Designing a small protein to fit FliW

An arginine on a loop near the start of FliW offers a binder both a positive charge and a long side chain to lie against. FliW, a bacterial flagellar assembly factor, is the target here, and the binder is a 64-residue minibinder. All structures and outcomes below are computed, and none has been measured.

The target sequence is MLVKTKRFGMLEIQEDQILTFPEGLPGFPEQRRFVLLDLQQGSPLKFLQSVDDPDLSFLVAEPLTFFPEYRVLVRPEDLAPIALDAPERGIVVAIVSVPSDFKEATVNLKAPVVINPERSLARQVILEGDYGIRTPLFAAS

The starting binder is MDPTANLTPEELREMVRMGLEIARRNGIPPGTVISIIVVRDADGREREPITVMDSGQLSTTVNQ

This is the structural model for those sequences.
């Protein structure tokens, strides 16, 4: 299918790569269809692009790549809306916020997006642990 | 919200480079997505299964 994007123009997207957020994203409950876009093959940074709103996208990171000790601790009811009954088949991304100095980008480790790629379903979950919503992505500074 | 509204293409490429360097330091091969989702079951037990996926199965590459 063709997906309009502000940043990349018109893209041809395979329909099985379209993720449905049954509840939308917090703050965007009516935005339910998204696609992940790699900026470069193999990049740990991606865009989560709305299929229906060309102007709506989020920069996301693969958090375990940046934080090897990161764990998404959830209950079965947190995964039920995306039918992820086998947690070893789930994928996690986390939304990145970029201030004016991009080297100070932060990632929301407290509220990751959990993806069931087999069902093409996803949701944002809120973790109970001590993870922050503005953890520095490039923390070596 | 659009946290990337002010990112130039050059800045975005540099963020990707920095992310790939971090992945290299952490031993994550390019194009490999690793996730650990821990489910506390009804017995209160936790298991730490590791998910490993090829990035191409998850996302569409838009850059040449």
């Amino acid at each position: 299918m063709l997906v309009k994007t502000k940043r990349f123009g018109m893209l041809e997207i395979q329909e099985d790569q379209i993720l449905t957020f049954p509840e939308g994203l917090p703050g965007f409950p009516e935005q339910r269809r998204f696609v992940l876009l790699d900026l470069q093959q193999g990049s740990p940074l991606k865009f989560l692009q709305s299929v229906d709103d060309p102007d709506l996208s989020f920069l996301v990171a693969e958090p375990l790549t940046f934080f090897p000790e990161y764990r998404v601790l959830v209950r079965p009811e947190d995964l039920a809306p995306i039918a992820l009954d086998a947690p070893e088949r789930g994928i996690v991304v986390a939304i990145v916020s970029v201030p004016s100095d991009f080297k100070e980008a932060t990632v929301n480790l407290k509220a990751p997006v959990v993806i069931n790629p087999e069902r093409s379903l996803a949701r944002q979950v809120i973790l109970e642990g001590d993870y922050g919503i503005r953890t520095p992505l490039f923390a070596a500074s | 919200m659009d946290p990337t509204a002010n990112l130039t293409p050059e800045e975005l490429r540099e963020m990707v480079r920095m992310g790939l360097e971090i992945a290299r330091r952490n031993g994550i091969p390019p194009g490999t997505v690793i996730s650990i989702i821990v489910v506390r079951d009804a017995d209160g037990r936790e298991r730490e299964p590791i998910t490993v996926m090829d990035s191409g199965q998850l996302s569409t590459t838009v850059n040449q």

The binder sets a helix, two strands and its end loops against the target. Each step makes swaps in the template, the best design so far, and is judged against it.

Step 1: what happens when the binder takes V38->S and V62->I? The pair is predicted to be harmless, and the template stays. Serine gives up valine's contact with target R71 but keeps the backbone hydrogen bonds to target V72 and V74. Isoleucine, like valine, nestles among target F8, L11 and L37.

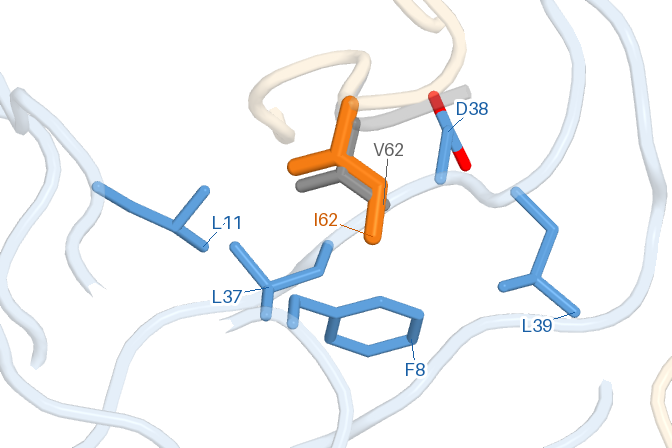
V62->I beside target F8, L11 and L37, with the old side chain gray, the new one orange and target residues blue. In every panel, a dashed line is a polar contact in that particular model; some don't hold up in repeat predictions, and the text doesn't count them.

Step 2: how do V16->D and M18->R fare in the binder's helix? They are expected to enhance affinity, and both enter the template. Aspartate trades valine's contacts with target L39 and Q40 for a hydrogen bond to target S43. Arginine keeps target F138 and adds F102, despite the like charge of target K103 nearby. Elsewhere, binder D2 gains a salt bridge to target R7 and a hydrogen bond to target S57. Arginine can lie well against aromatic rings, but either swap could account for the gain.

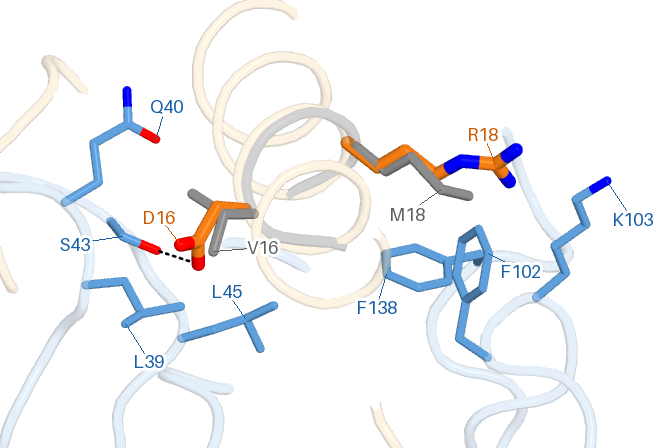
V16->D and M18->R with target S43, F102, K103 and F138.

Step 3: what about D2->K and L7->Y in the binder's opening loop? This design is inferior by the score and is dropped. Lysine loses aspartate's links to target R7 and S57, plausibly because one positive charge cannot pair with another. Tyrosine keeps target V98 and adds L59, but lacks leucine's backbone hydrogen bond to target R7.

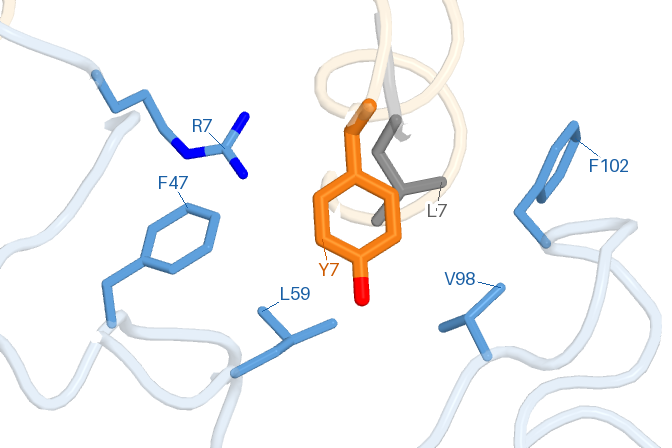
L7->Y near target R7, L59 and V98.

Step 4: where do T4->F and D16->V leave the binder? Its predicted affinity is about the same. Phenylalanine replaces threonine's hydrogen bonds to target R7 with packing against target R7 and F47. Valine touches target L39 instead of bonding to S43. Binder D2 also loses its bonds, so these polar links seem dispensable, or at least replaceable.

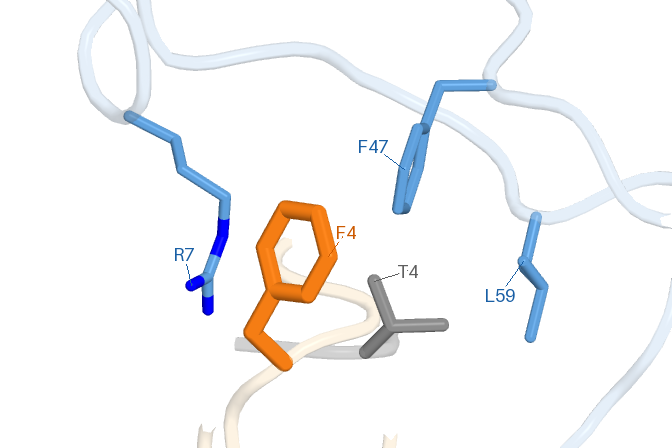
T4->F with target R7, F47 and L59.

Step 5: what follows from D16->E and L20->F in the binder's helix? The score hardly moves. Glutamate keeps the bond to target S43, adds one to Q40 and reaches L39 and L45. Phenylalanine spreads from target P44 over Q40, G42 and S43. More contact does not by itself improve the prediction.

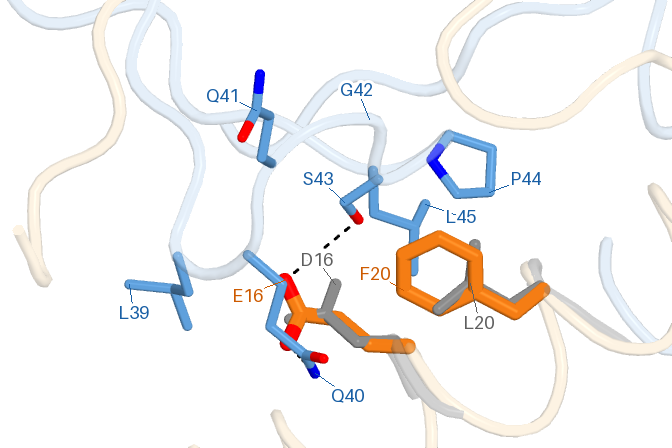
D16->E and L20->F along the target from L39 to L45.

Step 6: what comes of the binder swaps E11->D and I36->D? The design is expected to be a much weaker binder and is discarded. Binder residue 11 still touches target F102. On the first strand, D36 keeps the backbone pairing with target V72 and even forms a salt bridge with target R71. However, it puts a charge against target L64, where isoleucine offered a nonpolar surface, and aspartate suits strands poorly. That is the likelier cause, though it is not tested alone.

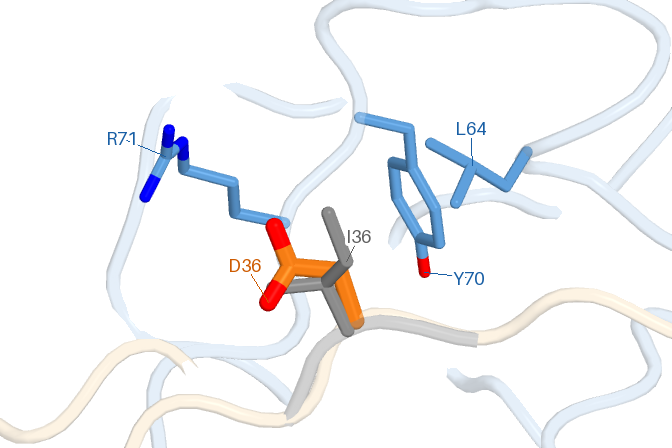
I36->D beside target L64, Y70 and R71.

Step 7: how does the binder respond to L7->A and N63->Q? The pair is predicted to be harmless. Alanine only grazes target R7 and V98, where leucine made a backbone hydrogen bond and a nonpolar contact. Glutamine loses asparagine's faint touch on target L39. Neither original side chain appears essential.

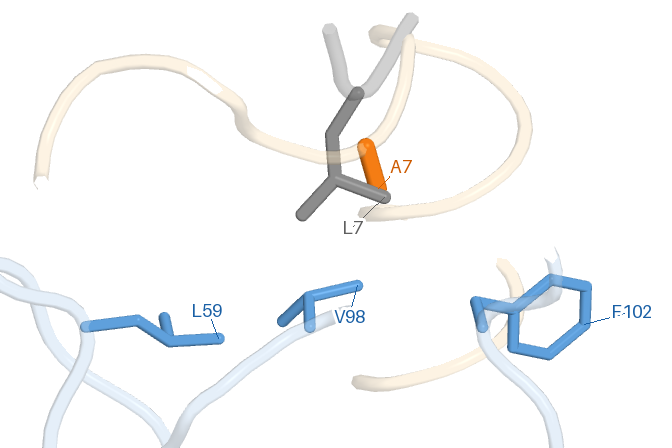
L7->A near target L59, V98 and F102.

Step 8: what do P3->E and S59->D do in the binder's end loops? They are expected to reduce affinity, so the template stands. Glutamate rests against target V98 and P99, while binder D2 and T4 lose bonds to target R7. Serine had hydrogen-bonded to both target D38 and K46. Aspartate forms a salt bridge with that lysine but sits close to the negative D38, and repulsion may outweigh the attraction.

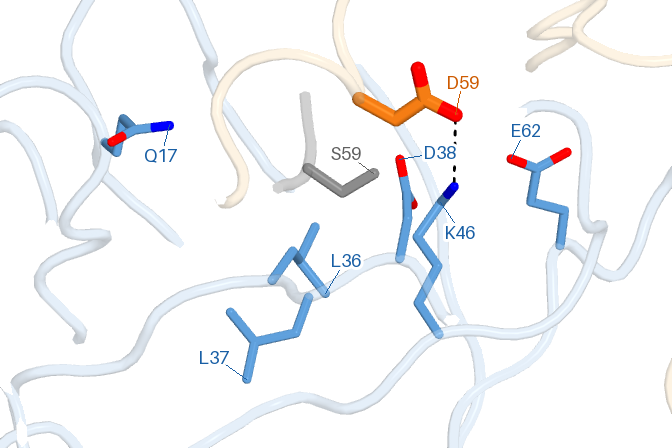
S59->D with target L36, D38 and K46.

Step 9: what if the binder takes E14->D and V62->I? No real change in affinity is predicted. The shorter acid still meets target F102, and isoleucine keeps valine's contacts with target F8, L11, L37 and L39. As in step 1, this nonpolar patch accepts either branched side chain.

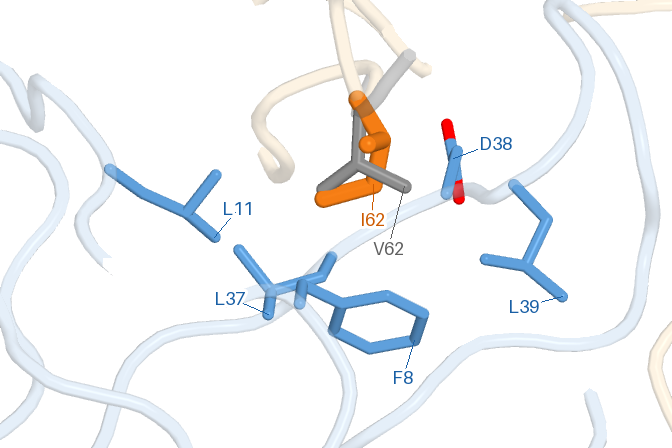
V62->I among target F8, L11, L37 and L39.

Step 10: what is the effect of P49->A and Q57->K in the binder? The design is far superior by the score and becomes the template. Alanine touches target P87 and E88 as proline did, and lysine, like glutamine, only brushes target Q17. Elsewhere, binder R40 and E46 gain contact with target L73, and binder L20 with target Q40. The contacts do little to explain so large a gain. Removing proline may let the second strand settle better, but the lysine could also contribute.

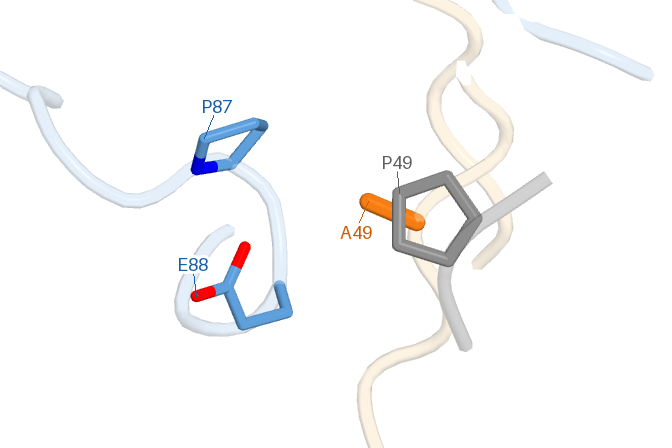
P49->A beside target P87 and E88.

Step 11: how do I36->V and I37->R work out on the binder's first strand? They are predicted to be very harmful and are not kept. Valine retains isoleucine's contacts with target L64 and R71. Arginine keeps target G90 and V92, reaches V72 and bonds to the backbone of P87. Further along, however, binder V38 and R40 lose their backbone hydrogen bonds to target V74. A long, charged side chain in this nonpolar spot may pry the strands apart, although the smaller valine could share the blame.

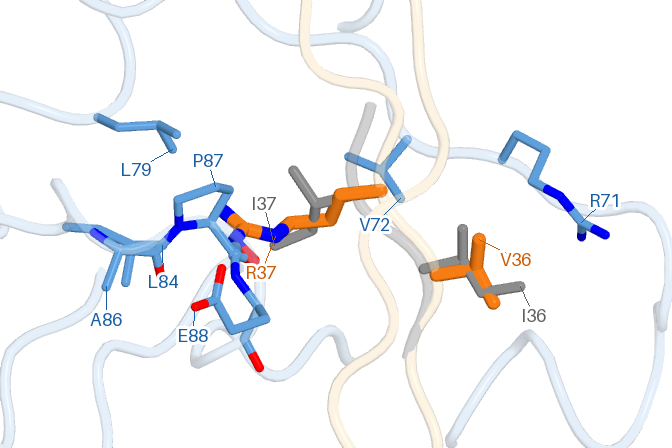
I36->V and I37->R with target R71, V72 and P87.

Step 12: what results from E11->K and L20->F in the binder's helix? The design is level with the template by the score. Lysine keeps target F102 and adds a hydrogen bond to the backbone of target S100, so either charge seems acceptable here. Phenylalanine adds target G42 to leucine's contacts, again without evident benefit.

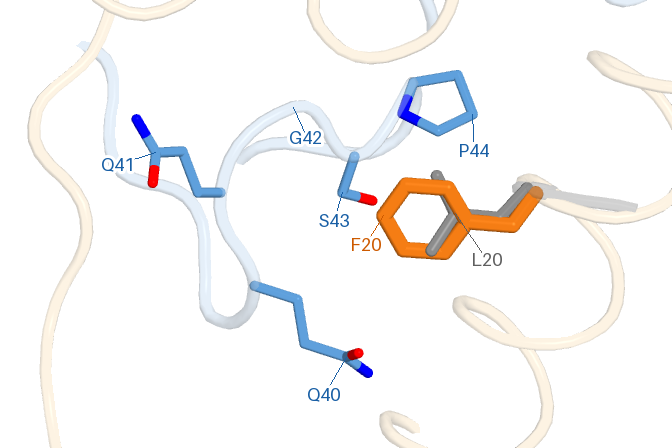
L20->F over the target loop from Q40 to P44.

Step 13: what happens with the binder swaps A5->K and R47->H? Expected affinity is essentially unchanged. Alanine scarcely met target R7, and lysine now sits near the like charge of target K6. Histidine loses arginine's contact with target P87 and its salt bridge to E88, suggesting that this bridge contributes little.

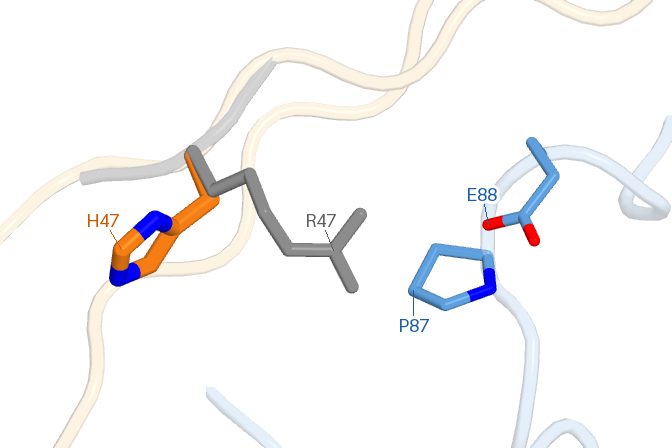
R47->H near target P87 and E88.

Step 14: how do V39->M and A49->F fare on the binder's strands? Together they are predicted to be harmless. Methionine extends valine's contacts with target P76 and P87 to V74, R75 and L79. Phenylalanine meets target P87 and E88 as alanine does, so binder position 49 apparently need not be small.

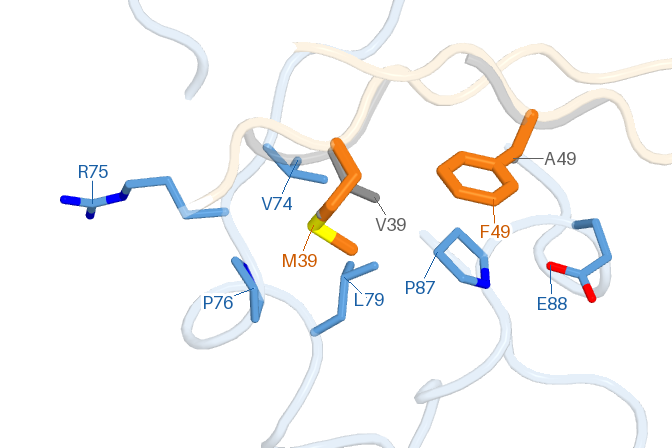
V39->M and A49->F with target P76, L79, P87 and E88.

Step 15: what follows when the binder takes A5->Y and G19->D? The design is far inferior by the score and is rejected. Its placement on the target is too uncertain for new contacts to be read. In the template, alanine lightly touches target R7, while the helix glycine lies close to target P44, T65, F66 and F138. A charged side chain may not fit that largely nonpolar space, but the tyrosine cannot be ruled out.

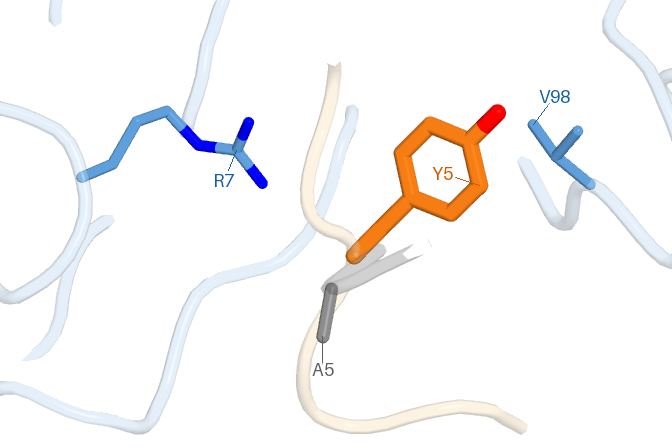
A5->Y with target R7 and V98.

Step 16: what about I28->L and A49->V in the binder? This is expected to be a weaker binder, and the template is retained. Leucine touches target T65 as isoleucine did. Valine loses alanine's contact with target P87 and hardly reaches E88, while binder V39 and R47 also lose P87. Since phenylalanine was tolerated at 49, size is an unlikely cause. Valine's branching next to the backbone may matter, or the swap at 28 may.

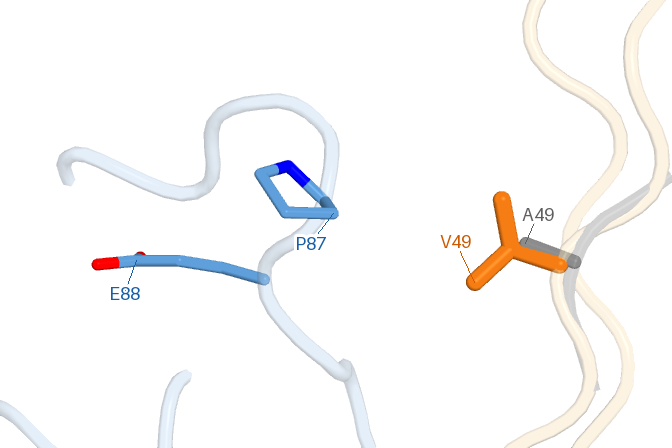
A49->V beside target P87 and E88.

Step 17: where do R13->K and L58->W leave the binder? They are predicted to be harmful and are set aside. Lysine loses arginine's slight contact with target Q40. Tryptophan keeps leucine's partners, target L36 and I91, and adds K46, V93 and I115, while binder L20 slips from target Q40 and S43. The large ring may shift the binder, though the contacts do not settle the cause.

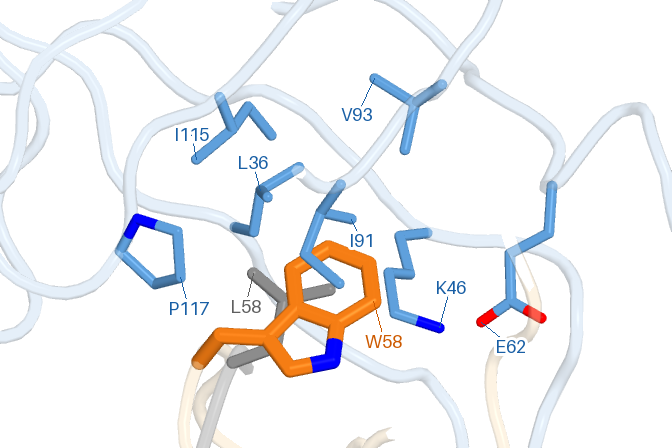
L58->W among target L36, K46, I91, V93 and I115.

Step 18: what do A5->P and R40->K do to the binder? The score is about the same. Proline makes a backbone hydrogen bond to target R7 as binder T4 loses its bonds there. Lysine gives up arginine's contact with target L73 but preserves the backbone pairing with target V74.

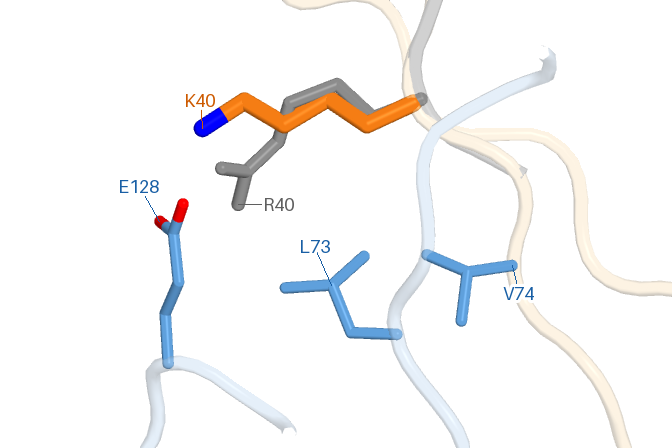
R40->K near target L73, V74 and E128.

Step 19: how does the binder take I22->Y and R47->F? The swaps are predicted to be harmless, and the template stays. Tyrosine keeps target F66 and F138, leaves T65 and bonds to the backbone of target A139. The new phenylalanine finds no lasting partner, so the salt bridge to target E88 again seems expendable.

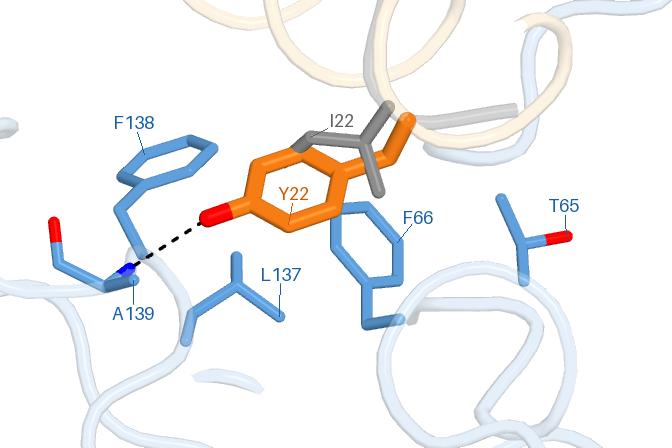
I22->Y with target T65, F66, F138 and A139.

The best design is the template from step 10, carrying V16->D, M18->R, P49->A and Q57->K. It is far superior to the start by the score, and its interface is predicted with confidence.

Its sequence is MDPTANLTPEELREMDRRGLEIARRNGIPPGTVISIIVVRDADGREREAITVMDSGKLSTTVNQ

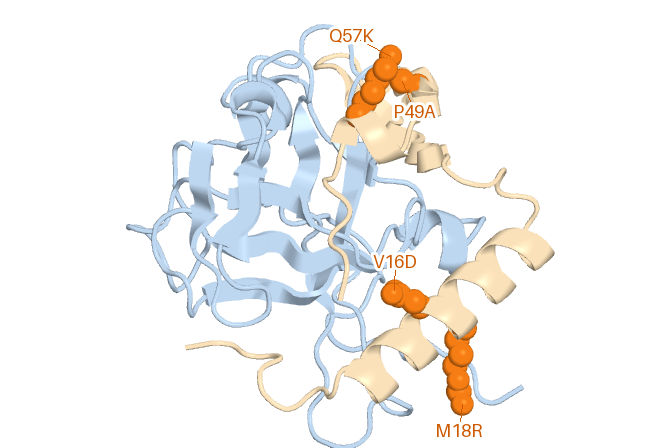
The final complex, with the target pale blue, the binder pale orange and side chains that differ from the start as orange spheres.

The predictions favor a binder whose first strand, from 36 to 40, pairs with the backbone of target V72 and V74. They favor isoleucine at binder 36 and 37, against target L64 and V92. On the second strand they favor alanine at 49, which arrives together with lysine at 57, and they tolerate phenylalanine there.

In the binder's helix, the favored arrangement has M15, R18 and I22 against target F138, with the first two also meeting F102, and glycine at 19. Binder positions 11, 16 and 20 accept some variety. In the tail, the preference is for leucine at 58, serine at 59 between target D38 and K46, and valine or isoleucine at 62 against target F8, L11 and L37.

Because the swaps come in pairs, the warnings are inferences. The predictions argue most strongly against charge at binder 19, 36 and 37, and more mildly against valine at 49, tryptophan at 58, aspartate at 59 and a positive charge at 2 near target R7. Extra contacts or salt bridges alone are no reason to expect a stronger binder.